# Substitutions in a minibinder against a spore coat protein U-like protein

The target was a spore coat protein U-like protein from Sphingomonadaceae.

Target sequence: MPSMGNKCGALAMALLAFTATSASAYDGTSISVSGRVPTVCQVSIAGSSARPIQAGTNDLGVMNELCNNLAGYTVTLNHPAGLVNSWVEVGSQRIAISPNDTQTVIVDNRAPAYRTEPLRLVLSQAPESATNFSLNAEAKGTIF

Starting binder: DEEEQIKKLKDLLEMIIIAYDYAKNNGVSDGGEEEFNFNLEKSKKIEKAVELFLEIIEEIKKQ

A model of the two together, with the target as the first chain:
């Protein structure tokens, strides 16, 4: 079947090295689109992290979000407890940090995304000890 | 709803592009696979959207 340059209502399967995607047209009321796609869900920071985290605004650089799960994903900031009057800025959005928590969801997306967002951490007080701040991306729903 | 169905195709295309870009830059994905099967109501607009979707997939495969 010439699937290249002909536009018919029916199409044979199309294959990628790591994905398989096909569509078939139906003489009727529906079109079926099916396939299989590898999943990936991760977050990283591009930028310097040599500066100690201090009271006030800490520019953490640019957060890279790469997650292709259809149900979406979350990005969670792990942090010490006891952070009063503190928040995270993701782009222009401000997310409050509860003093009783050690985890704060800073991104809650309901779709796949590959995007970058500036990340800032605003603290009312300098951390008293070695600081454990990290990011984790988690796909929503069942991956397998 | 035609607009909702087109959004689902767009999200699916994004999913596929991300997977392809990741594999191209980093090798084999270390995650699992997600299987999808969408049944879309046939309409003039939906047919065009599916055709465009498949054309984009073919272009991605050439790279």
């Amino acid at each position: 079947m010439p699937s290249m340059g002909n536009k018919c209502g029916a199409l044979a399967m199309a294959l990628l090295a790591f994905t398989a995607t096909s569509a078939s047209a139906y003489d009727g009321t529906s079109i079926s689109v099916s396939g299989r796609v590898p999943t990936v869900c991760q977050v990283s920071i591009a930028g310097s992290s040599a500066r100690p985290i201090q009271a006030g605004t800490n520019d953490l650089g640019v957060m890279n979000e790469l997650c292709n799960n259809l149900a979406g994903y979350t990005v969670t900031l792990n942090h010490p407890a006891g952070l009063v009057n503190s928040w995270v800025e993701v782009g222009s959005q401000r997310i409050a940090i509860s003093p009783n928590d050690t985890q704060t969801v800073i991104v809650d997306n309901r779709a796949p995304a590959y995007r970058t967002e500036p990340l800032r951490l605003v603290l009312s007080q300098a951390p008293e000890s070695a600081t454990n701040f990290s990011l984790n991306a988690e796909a929503k729903g069942t991956i397998f | 709803d035609e607009e909702e169905q087109i959004k689902k195709l767009k999200d699916l295309l994004e999913m596929i592009i991300i997977a392809y870009d990741y594999a191209k830059n980093n090798g084999v994905s270390d995650g699992g696979e997600e299987e999808f099967n969408f049944n879309l109501e046939k309409s003039k607009k939906i047919e065009k959207a599916v055709e465009l979707f498949l054309e984009i997939i073919e272009e991605i495969k050439k790279q």

All structures and binding outcomes here were computed, and none was checked by experiment.

## The first helix

The first mutant changed the binder's Glu14 to Leu and Ile16 to Leu. These first-helix residues had rested against target Pro112 and Val37, respectively. The pair was predicted to impair binding, and the mutant could not be placed reliably. Either the lost charge or the altered branching may have mattered.

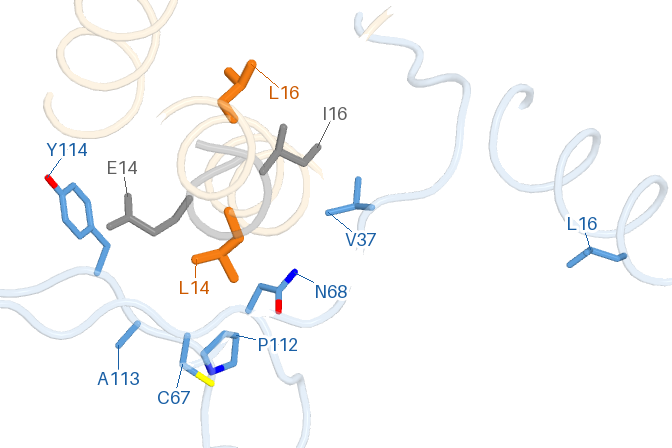
Glu14 to Leu and Ile16 to Leu near target Pro112 and Val37, with old side chains gray, new ones orange and target residues blue. In every panel, a dashed line is a polar contact in that particular model; the discussion ignores those that don't recur across predictions.

Next came Ile18 to Thr and, in the binder's strand, Glu41 to Leu. Ile18 had nestled among target Leu66, Cys67, Asn68, Pro112, Ala113 and Tyr114, while Glu41 grazed Thr29 and Ser30. The modelled interface deteriorated, leaving no dependable pose. A smaller, polar threonine would plausibly fill that largely nonpolar patch poorly, though Leu41 may have contributed.

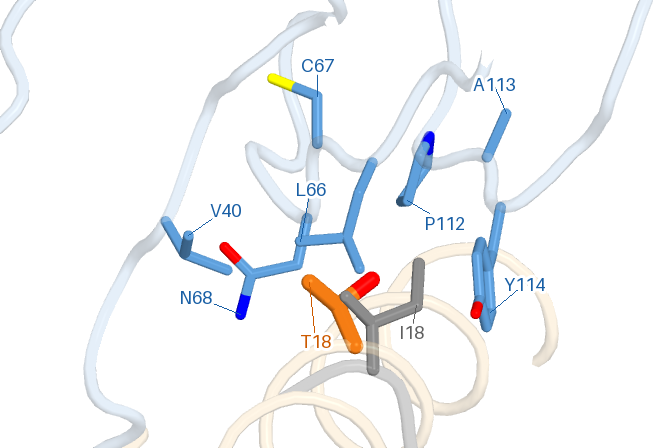
Ile18 to Thr, overlaid on the parent pose beside target Leu66, Pro112 and Tyr114.

## The paired strand and its surroundings

Phe36 to Leu was combined with Glu55 to Asp. Phe36 had lain along target Val33 through Val37, its backbone hydrogen-bonded to Gly35; Glu55, in the second helix, had no lasting contact. Predicted binding was essentially unchanged, so the parent sequence stayed. The pose was uncertain, making this weak evidence that leucine could replace the ring.

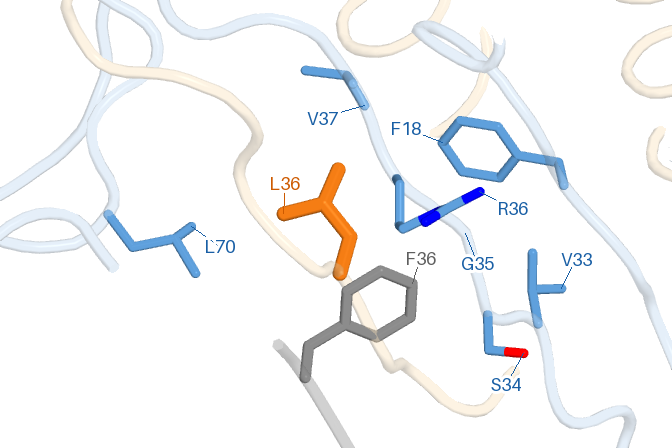
Phe36 to Leu beside target Val33, Gly35 and Val37.

Another mutant carried Asp11 to Tyr in the first helix and Glu47 to Leu in the second. Asp11 had brushed target Leu70, Ala111 and Pro112, and Glu47 had brushed Ile31. Binding was predicted to suffer, and no reliable placement emerged. Trading peripheral charges for hydrophobic bulk apparently did not suit these margins.

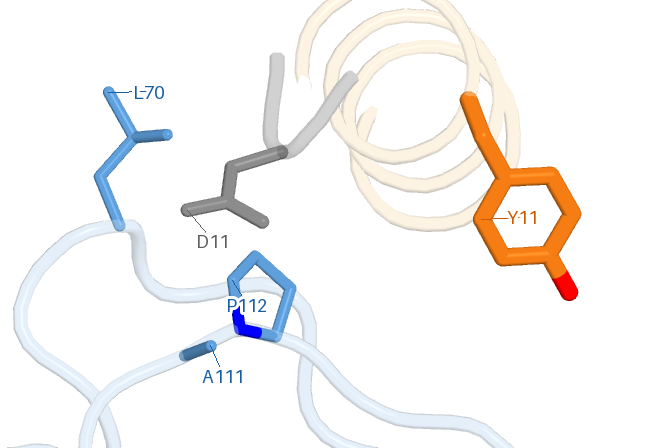
Asp11 to Tyr, overlaid on the parent pose near target Leu70, Ala111 and Pro112.

Glu34 to Met and Phe36 to Ile both altered the strand, whose backbone bonded to target Val37 and Gly35 at these positions; Glu34 also touched Thr39. The modelled interface neither improved nor deteriorated, and the parent sequence was retained. The binder shifted, with Met34 reaching target Asn68, Asn69 and Phe144, and Ile36 meeting Phe18, Leu70 and Phe144. Both backbone bonds survived, perhaps explaining the tolerance.

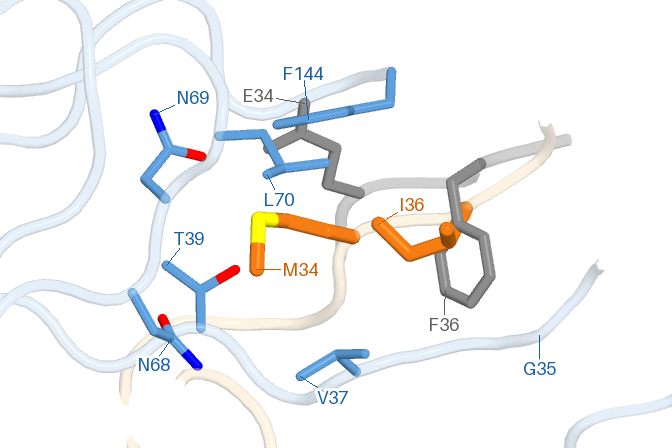
Glu34 to Met and Phe36 to Ile near target Gly35, Val37, Leu70 and Phe144.

Gly32 to Ser added a side chain where the binder's backbone paired with that of target Thr39. This substitution was predicted to impair binding, and the pose became uncertain. Glycine may have allowed a backbone shape or close approach that serine could not.

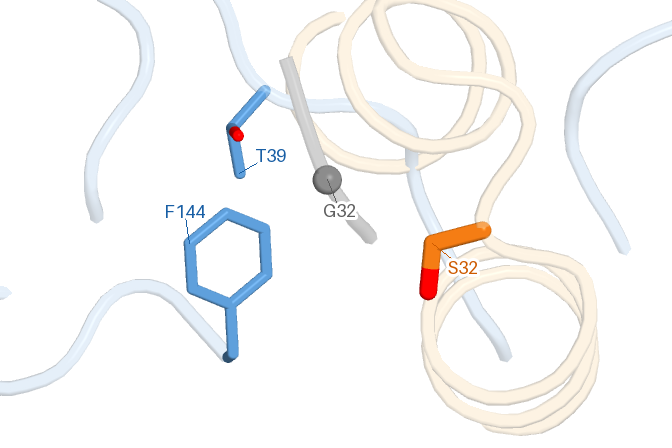
Gly32 to Ser, overlaid on the parent pose near target Thr39 and Phe144.

Asp11 to Trp revisited the helix residue that skimmed target Leu70, Ala111 and Pro112. The modelled interface deteriorated, with no trustworthy pose. Together with the tyrosine mutant, this suggested that the position accommodated large rings poorly or benefited from its charge.

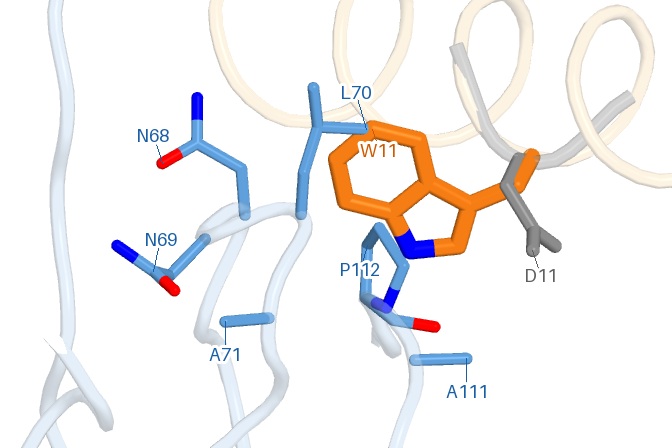
Asp11 to Trp, overlaid on the parent pose near target Leu70, Ala111 and Pro112.

## The ends of the strand and the nearby helices

Gly31 to Leu, in the loop before the strand, accompanied Leu40 to Phe. Gly31 had scarcely reached target Thr39, while Leu40 made a backbone hydrogen bond with Ile31. The pair was predicted to improve binding and became the parent sequence. Leu31 now leaned on target Pro38 and Val40, and Phe40 kept the backbone bond while contacting Val33. Either or both may have helped by covering nonpolar surface.

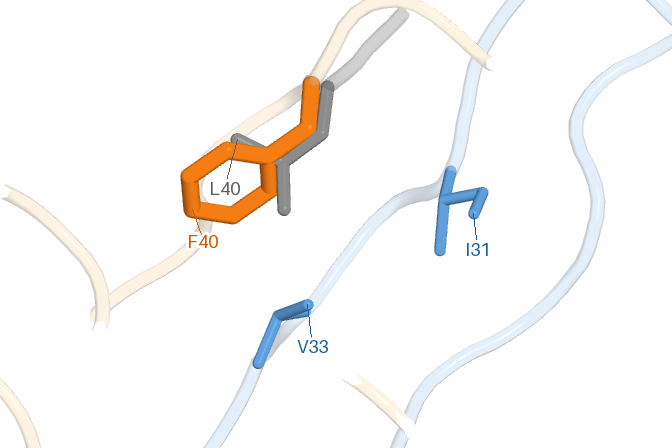
Leu40 to Phe beside target Ile31 and Val33.

Glu33 to Tyr replaced a strand residue that formed a salt bridge with target Arg36. Predicted binding held roughly level, and the substitution was not kept. Tyr33 lay against target Arg36 and Val37, so ring packing may have offset the lost charge pair.

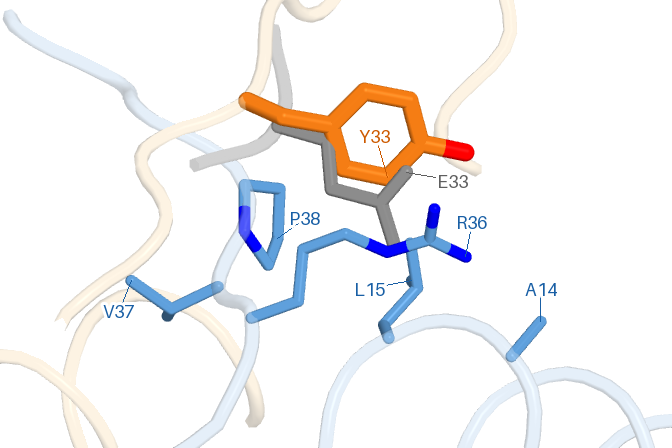
Glu33 to Tyr beside target Arg36 and Val37, with the old binder overlaid on the new pose.

The following mutant changed Ala19 to Ser in the first helix and Leu54 to Ile in the second, where the contacts had been target Pro38 and Ser22, respectively. The modelled interface deteriorated. Ser19 touched target Val37 and Pro38 and hydrogen-bonded to Asn68, but the binder's Met15 lost its backbone bond to that asparagine. Ile54 met target Ala23. The hydroxyl may have disturbed an existing bond, though isoleucine's share was unresolved.

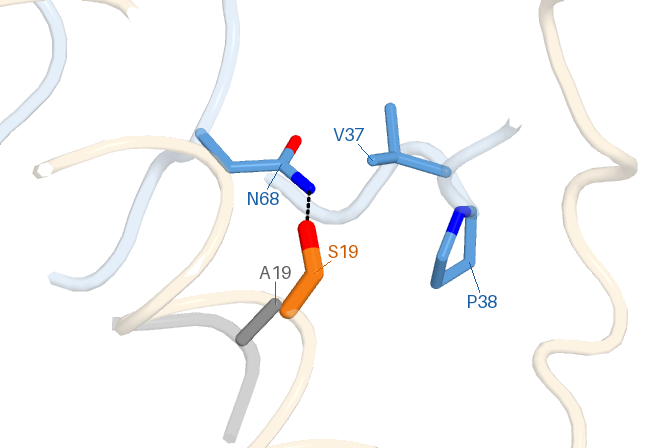
Ala19 to Ser near target Val37, Pro38 and Asn68.

## The margins of the helices

Tyr20 to His altered a first-helix residue with no consistent target contact. The modelled interface improved greatly, and this mutant became the parent sequence. His20 only grazed target Leu11 and Phe18; elsewhere, the binder's Asp11 gained contact with Leu70, and its Tyr22 with Tyr114. These small changes did not explain so large an effect.

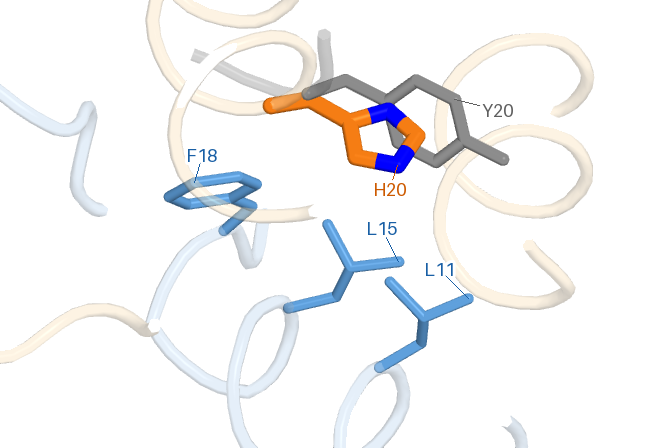
Tyr20 to His near target Leu11, Leu15 and Phe18.

Leu54 to Gln made a second-helix position polar where it had lightly touched target Ser22. It was predicted to impair binding severely. Gln54 found no steady partner, and the binder's Asp11, Leu12 and Tyr22 lost contacts with target Leu70, Phe144 and Tyr114, respectively. Leucine may have supported the binder's own fold, since its direct contact seemed too slight to account for this.

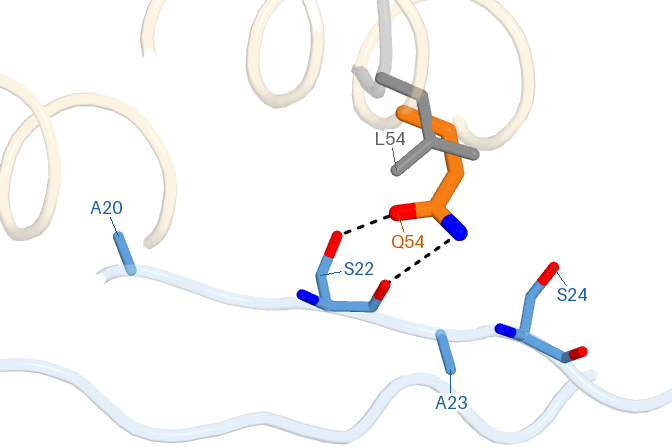
Leu54 to Gln near target Ser22 and Ala23.

Asp21 to Glu was paired with Phe36 to Met. Asp21, on the first helix, had rested on target Tyr114, and Phe36 covered Val33 through Val37 and Phe144. The modelled interface deteriorated as the binder shifted. Glu21 hardly reached Tyr114, while Met36 kept its backbone bond to Gly35 and contacted Val37 and Leu70. Because earlier mutants lacking the ring had held level, its removal was not clearly the cause.

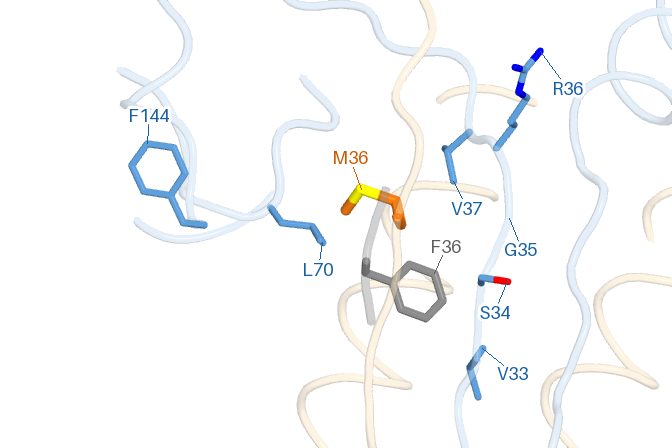
Phe36 to Met among target Val33, Val37, Leu70 and Phe144.

## Around target Asn68 and along the strand

Met15 to Ser came with Lys61 to Glu. Met15 had touched target Val37, Asn68, Leu70, Ile143 and Phe144, with a backbone bond to Asn68; Lys61, near the binder's end, touched target Leu15. The mutant was predicted to improve binding and became the parent sequence. Ser15 kept the bond and added hydrogen bonds to Asn68's side chain and backbone, while Glu61 had no stable contact. A small hydroxyl side chain plausibly suited this polar spot, although the substitutions were never separated.

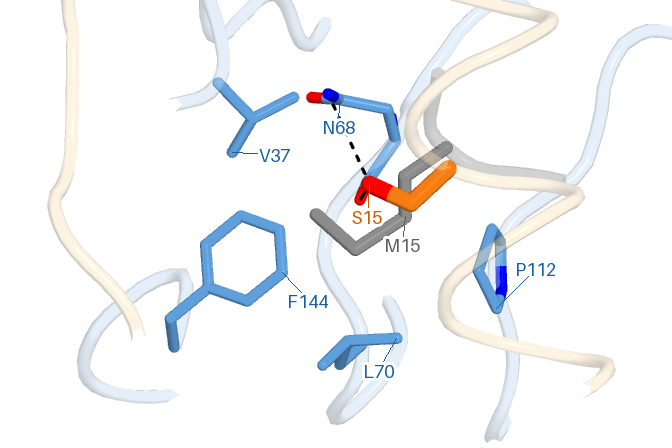
Met15 to Ser near target Asn68 and Phe144, with the old binder overlaid on the new pose.

Leu31 to Val and Glu34 to Tyr followed. Leu31 had covered target Pro38 and Val40, and Glu34 had touched Thr39, Ile143 and Phe144. Predicted binding barely moved, so neither was carried forward. The shorter Val31 only skimmed Pro38 and Thr39, whereas Tyr34 retained the backbone bond to Val37 and contacted Val37, Thr39, Leu70 and Phe144. Losses and gains may have cancelled.

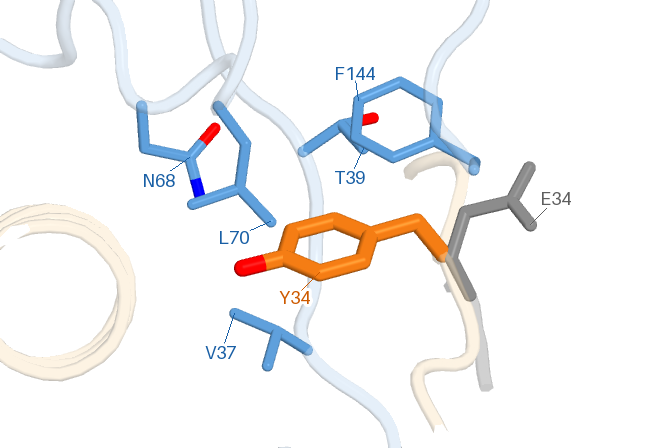
Glu34 to Tyr near target Val37, Leu70 and Phe144, with the old binder overlaid on the new pose.

Phe40 to Met was combined with Leu54 to Gln. Phe40 had bonded to target Ile31's backbone and rested on Val33, while Leu54 grazed Thr21. The modelled interface deteriorated sharply, and no credible pose remained. Gln54 alone had already been very unfavorable, so little could be inferred about Met40.

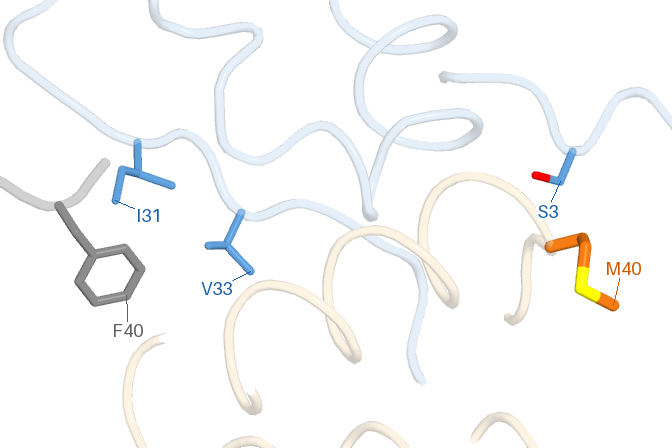
Phe40 to Met, overlaid on the parent pose near target Ile31 and Val33.

## The interface as a whole

The best design carried Met15 to Ser, Tyr20 to His, Gly31 to Leu, Leu40 to Phe and Lys61 to Glu. Its interface was confidently modelled and predicted to be far better than the starting one.

Final binder: DEEEQIKKLKDLLESIIIAHDYAKNNGVSDLGEEEFNFNFEKSKKIEKAVELFLEIIEEIEKQ

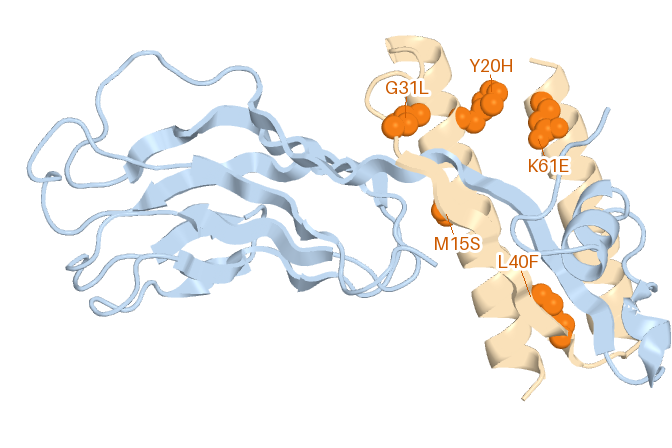
The final complex, with the target pale blue, the binder pale orange and substituted side chains as orange spheres.

The predictions favor a binder strand whose backbone, from Gly32 to Lys42, pairs with the target's Thr39 to Thr29. Nonpolar Leu31, Phe36 and Phe40 cover the adjoining surface, and Glu33 and Glu35 meet target Arg36, although positions 33, 34 and 36 showed some tolerance.

On the first helix, they favor hydrophobic Ile18 in the target's Leu66 to Tyr114 patch, small polar Ser15 against target Asn68, and histidine over tyrosine at position 20. The clearest things to avoid are tryptophan at 11, serine in place of Gly32, and glutamine at 54, where leucine appears important despite scarcely touching the target.